Shaping a minibinder against human BTBD19

This site on human BTB/POZ domain-containing protein 19 (BTBD19) posed a mixed chemical problem. An exposed strand offered backbone hydrogen bonds, while the helices and loops around it placed hydrophobic side chains among acidic and basic ones. An 81-residue minibinder had to accommodate all of these together.

Target sequence: MEPLGLVVHGKAEPFSAALRSLVNNPRYSDVCFVVGQERQEVFAHRCLLACRCNFFQRLLGTEPGPGVPSPVVLSTVPTEAFLAVLEFLYTNSVKLYRHSVLEVLTAAVEYGLEELRELCLQFVVKVLDVDLVCEALQVAVTFGLGQLQERCVAFIEAHSQEALRTRGFLELSAAALLPLLRSDKLCVDEAELVRAARSWARVGAAVLERPVAEVAAPVVKELRLALLAPAELSALEEQNRQEPLIPVEQIVEAWKCHALRRGDEARGAPCRRRRGTLPREHHRFLDLSFK

Starting binder: SKIVFIRIWAWRHSPERIIRYAWEEAREFAEEGFEVWIFIYGGTEEELRRIFEALKELLEKAGLKVRIEIKDGTIWIEARE

This is the structural model for those sequences.
Amino acid sequence: MEPLGLVVHGKAEPFSAALRSLVNNPRYSDVCFVVGQERQEVFAHRCLLACRCNFFQRLLGTEPGPGVPSPVVLSTVPTEAFLAVLEFLYTNSVKLYRHSVLEVLTAAVEYGLEELRELCLQFVVKVLDVDLVCEALQVAVTFGLGQLQERCVAFIEAHSQEALRTRGFLELSAAALLPLLRSDKLCVDEAELVRAARSWARVGAAVLERPVAEVAAPVVKELRLALLAPAELSALEEQNRQEPLIPVEQIVEAWKCHALRRGDEARGAPCRRRRGTLPREHHRFLDLSFK
Amino acid sequence: SKIVFIRIWAWRHSPERIIRYAWEEAREFAEEGFEVWIFIYGGTEEELRRIFEALKELLEKAGLKVRIEIKDGTIWIEARE
């Protein structure tokens, strides 16, 4: 029988507090980060970074130890988010806040910190609201965070009109907007959705320095124009003449659907009313046989 | 050694602005002795390919030692003098 050994543990809080005192502390530091647009200096300790994070192990390399720490510039991460990452690396714990969690999540993804990423994802879901959800969706699409993407889409489906009116919605990439427009569960009247798409494309056109129609091209097929009343479709044609958004062919297919008083399989686009929207008189000929 | 890490959101800027900004930052930091790491996230496949080709040509023409790749919708650039 081997001798019995016993693992004993000291108190976690004093240990964590001691390590937390080294965060951004020049004492014993051997690396200096220059962080954010303000170029704020943040002092750190290679041994803690490298043993806790493979990204920093690679980034810092086998640096010799001259007296003065070499600078590492992190030009776009906010200082608050970077300090949160350091606190997690030093103490295995961090306080998260709604105002900074998406930047901490972004850093966790970039630095390959899987546990911090999962902790941030759990927190984002808990604090998700109308004003945060589109930015969170954009982060999820940018980094392929499928679980967060699904939660954001579900949240927007439940708060559709409010979400579409946010600044965050207007700033979505086309790739982030597509899942929303494809959703049968988006509880927004199609005329209102067309107006939201035009507002989105105008912001994108200004930012990208491209025509509205080019910005909208990746997403406009997802608009279900057959759901528009004839007067609304006519108004869309006039708006399209002044500021092109939607290809004429797509508008023509919507008119064809109305003229034939039933679904036209040659269209290929869905004509299903979005769930939770009120039926309108002109929807009657778009019945279930329209599949 | 000195390193700078720069992130760019491609859907927030025209390709022409991305190319100019990334070129100017890489050259400025490389002249100060930094190894420059640039990550360009998002954007359409066509936009990213245009940015990739332009930056590769510009950075190599400037005499910088460049490693540039497109992977998973991201352009990764490492540049130094």

All structures and effects on binding described here were a prediction model's estimates, presumably reasonable but never measured.

Initially, binder I3 and F5 paired their backbones with the target stretch from P71 to S75. Binder R7 formed salt bridges with target E103 and E110, and binder W9, W11 and Y41 gathered around target T142. Each mutant was compared with the reference, meaning the best design up to that point.

The first mutant changed S to A at position 14, R to K at 17 and W to D at 37. S14 had grazed target L208, R17 had paired with target E209, and W37 had rested on target L59. The calculation had no clear preference, and the reference stayed. A14 lay against target L208 and E209, K17 preserved the salt bridge, and D37 made no lasting contact. Binder F5 now reached target L59, perhaps compensating for the missing tryptophan.

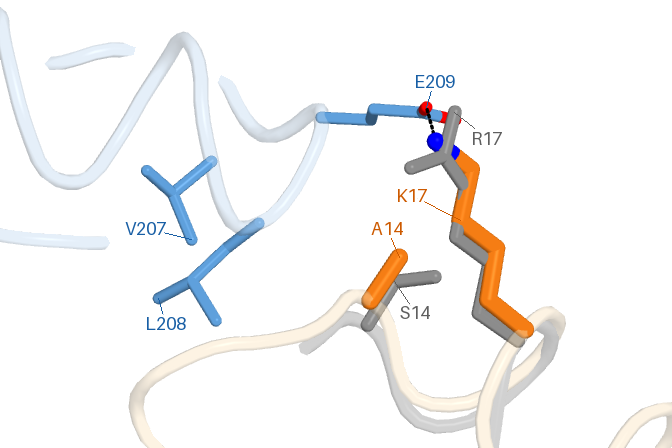
S to A at 14 and R to K at 17 near target V207, L208 and E209, with old side chains gray, new ones orange and target residues blue. Only one of the repeated predictions is pictured each time, with dashes for its possible hydrogen bonds; the text goes by what most predictions agree on, which may be fewer bonds.

The next mutant combined A to L at position 10 with F to Y at 29 and 34. A10 had lacked stable contacts, F29 had brushed target R39, and F34 had covered target V73. It ranked level with the reference and was set aside. Y34 kept the same packing, while L10 and Y29 made only glancing contacts, apparently adding little.

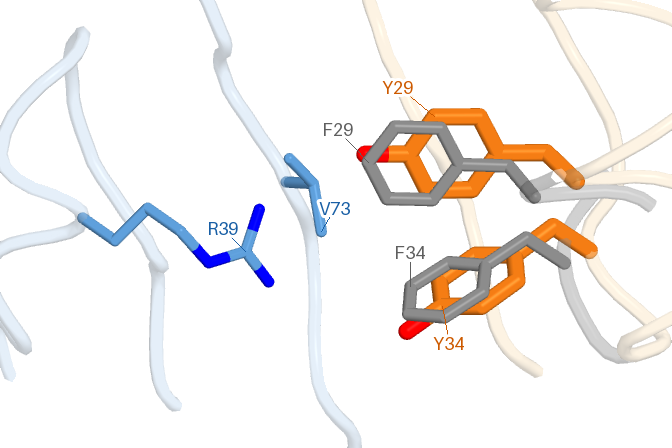
F to Y at 29 and 34, beside target R39 and V73.

The same two phenylalanines were then changed to tyrosine alongside Y to R at position 21 and E to I at 35, where neither old residue had engaged the target. This mutant was slightly favored by the calculation and became the reference. Y29, in the first helix, hydrogen-bonded to target R39, and R21 grazed target T76. The new bond may have helped, although the tyrosines had brought no gain in the previous combination.

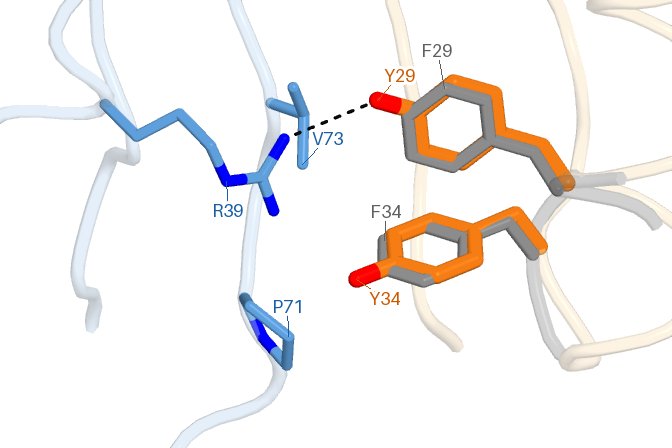
F to Y at 29 and 34, with target R39, P71 and V73.

A single mutation followed, I to V at position 68, a third-strand residue without steady target contact. The ranking hardly moved, so isoleucine was retained. Valine also stayed off the interface, which probably explained the tolerance.

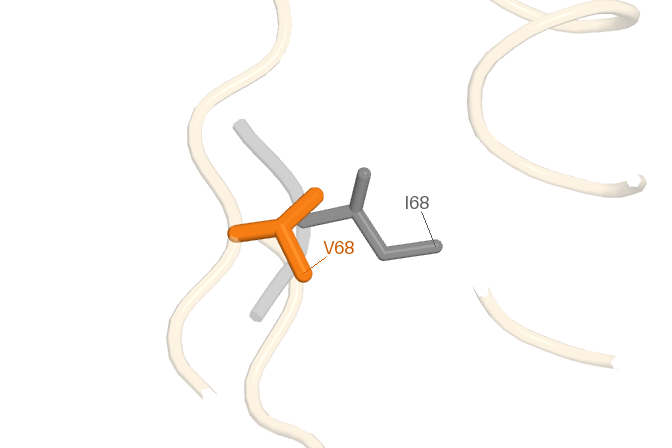
I to V at 68, with no target residue close enough to draw.

I to V at 68 was next paired with W to Y at position 76, another noncontacting residue, in the fourth strand. The pair was probably disfavored by the calculation and was dropped. Neither new residue reached the target. Binder R7 lost a hydrogen bond to target T76 and packing shifted elsewhere, but the contacts gave no clear explanation.

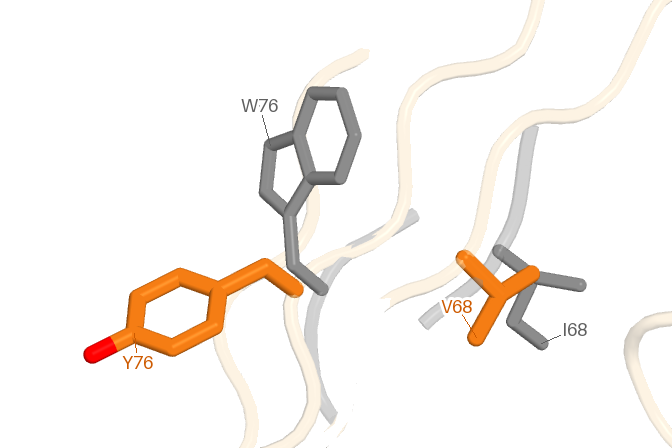
W to Y at 76 and I to V at 68, with no target residue nearby.

Another mutant changed H to W at position 13, R back to Y at 21 and I back to E at 35. H13 had skimmed target V207 and L208, and R21 target T76, while I35 had no partner. It ranked slightly lower and was not kept. W13 brushed only target L208, and neither restored residue made contact. Losing light contacts may have mattered, but no one mutation could be blamed.

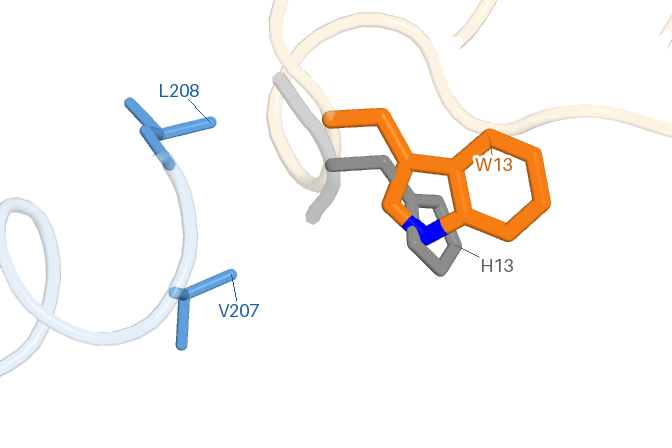
H to W at 13, near target V207 and L208.

Next came K to E at position 2, F to R at 39 and F to L at 52. K2 had leaned on target P71, and neither phenylalanine had held a target contact. By the model, this mutant was more likely to bind, and it became the reference. E2 formed a salt bridge with target R46 and touched target S70, binder R39 hydrogen-bonded to the backbone of target E110, and binder Y34 to that of target P71. L52 remained uninvolved. The added polar contacts plausibly accounted for the gain, though their contributions were not separated.

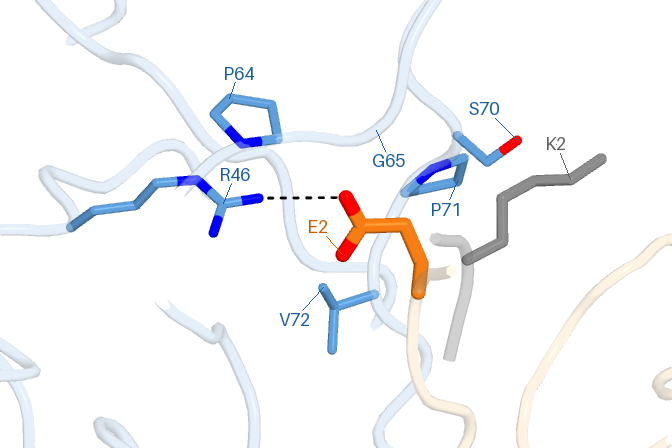
K to E at 2, among target R46, S70, P71 and V72.

This reference then received R to K at position 12, R to E at 50 and W to Y at 76. Of the old residues, only R12 had touched the target, lightly, at V207. The mutant was neither favored nor disfavored and was left behind. K12 grazed target V207 and L208, the other two stayed clear, and binder Y29 lost its bond to target R39, suggesting that this bond was dispensable.

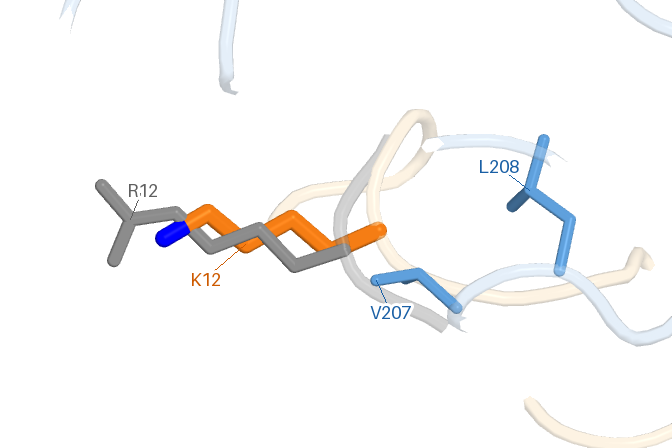
R to K at 12, beside target V207 and L208.

E to T at position 2 was combined with I to V at 68 and W to Y at 76. Only E2 had contacted the target, at R46 and S70. Predicted binding was about the same, and the reference held. T2 lay against target S70 and V72, so packing may have offset the lost salt bridge.

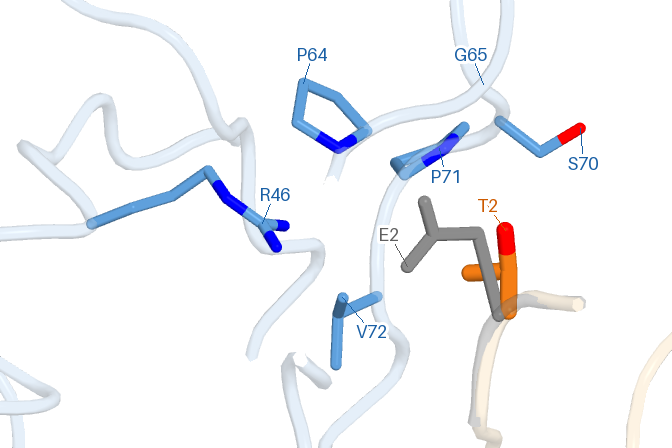
E to T at 2, with target R46, S70, P71 and V72.

In the second helix, E to M at position 47 replaced a residue that had paired with target R210. The calculation was indifferent, and glutamate stayed. Methionine found no lasting contact, implying that the salt bridge contributed little, as is common when water competes for surface charges.

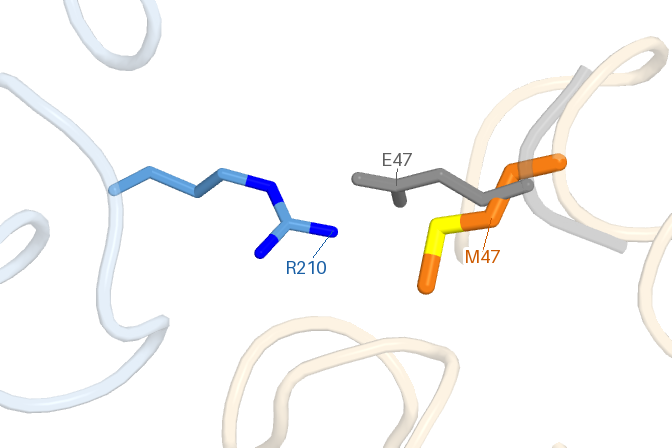
E to M at 47, near target R210.

E to T at 2 returned with I to E at position 35 and T to S at 44. E2 had bridged to target R46, whereas the others had no steady partners. This mutant ranked alongside the reference and was not adopted. T2 again met target S70 and V72. Binder R39 lost its hydrogen bond while binder E78 paired with target R58, possibly an even exchange.

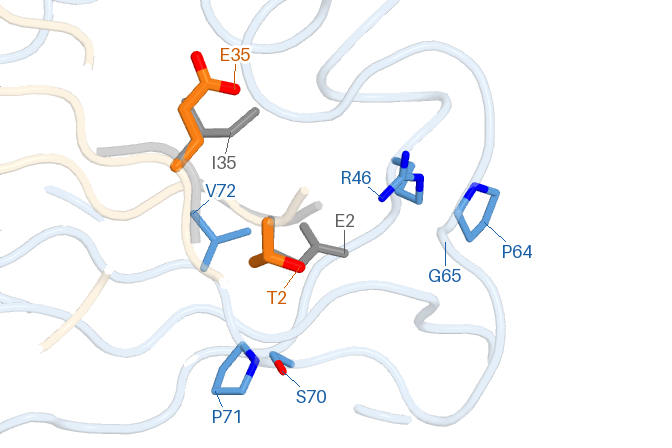
E to T at 2 and I to E at 35, with target R46, S70 and V72.

A related mutant joined E to T at 2 and I to E at 35 with R to E at position 67, which had also lacked a target partner. It was about as likely to bind, by the model, leaving the reference unchanged. T2 packed as before, and neither new glutamate engaged the target. A bridge from binder E78 to target R58 may have balanced one lost between binder R17 and target E209.

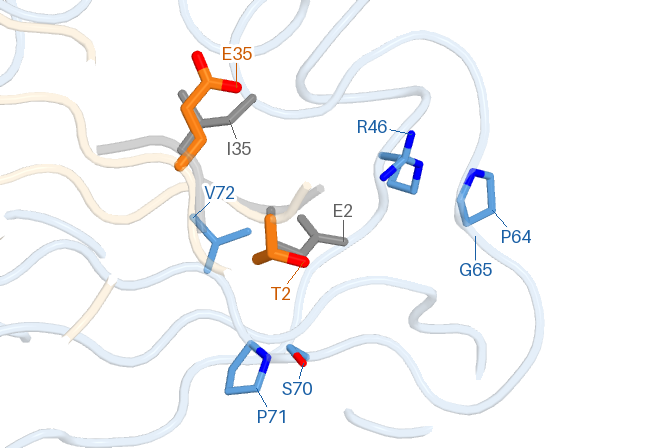
E to T at 2 and I to E at 35, with target R46, S70, P71 and V72.

E to T at 2 was then tried with R to A at position 20, T to S at 44 and W to Y at 76. Again only E2 had held target contacts, with R46 and S70. The combination ranked slightly higher and became the reference. T2 rested on target S70 and V72, and the backbone of binder R7 gained a hydrogen bond to target T76. The other new residues made no contact, and earlier T2 mutants had shown no gain, so the cause remained uncertain.

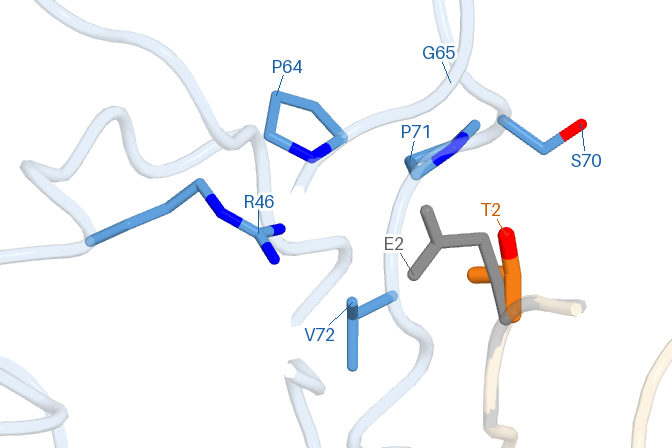
E to T at 2, near target R46, S70, P71 and V72.

T to L at position 2 replaced the threonine lying against target S70 and V72. The calculation disfavored this mutation, and threonine was kept. Leucine touched only target S70, and binder Y34 lost its bond to the backbone of target P71. The larger, wholly nonpolar side chain probably fitted this target loop less well.

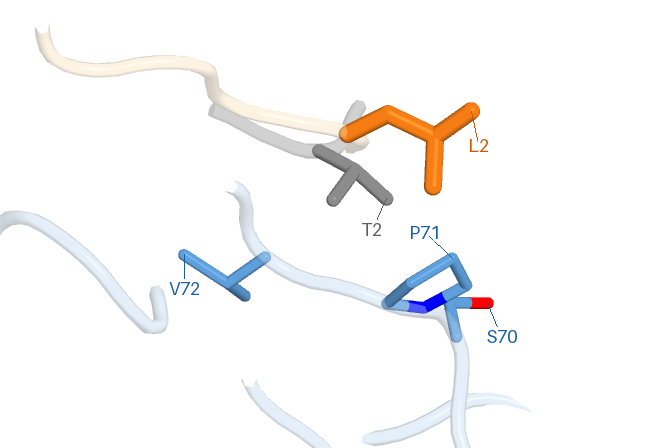
T to L at 2, beside target S70, P71 and V72.

The best design therefore carried T2, A20, R21, Y29, Y34, I35, R39, S44, L52 and Y76. It ranked far higher than the start, and its interface was predicted with confidence.

Final binder: STIVFIRIWAWRHSPERIIARAWEEAREYAEEGYIVWIRIYGGSEEELRRILEALKELLEKAGLKVRIEIKDGTIYIEARE

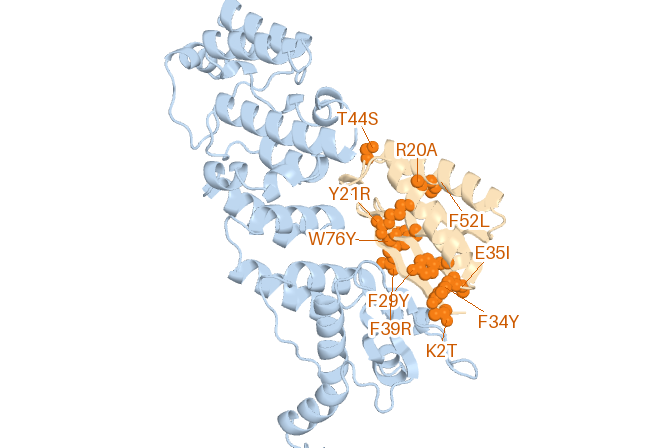
The final complex, with the target pale blue, the binder pale orange and side chains that differ from the start as orange spheres.

The predictions favored a binder whose I3 and F5 paired with the backbone of target V73 and S75 while covering nearby hydrophobic residues. Positively charged R7 met target E103 and E110, and aromatic W9, W11 and Y41 covered the surface around target T142 and F143. These binder positions were never mutated, so their importance was inferred from contacts alone.

Around that core, the favored combinations placed hydrogen-bonding tyrosines at binder positions 29 and 34 and arginine at 39, whereas the salt bridge from position 47 appeared optional. At binder position 2, the predictions favored threonine or glutamate beside target S70, and leucine was the side chain to avoid.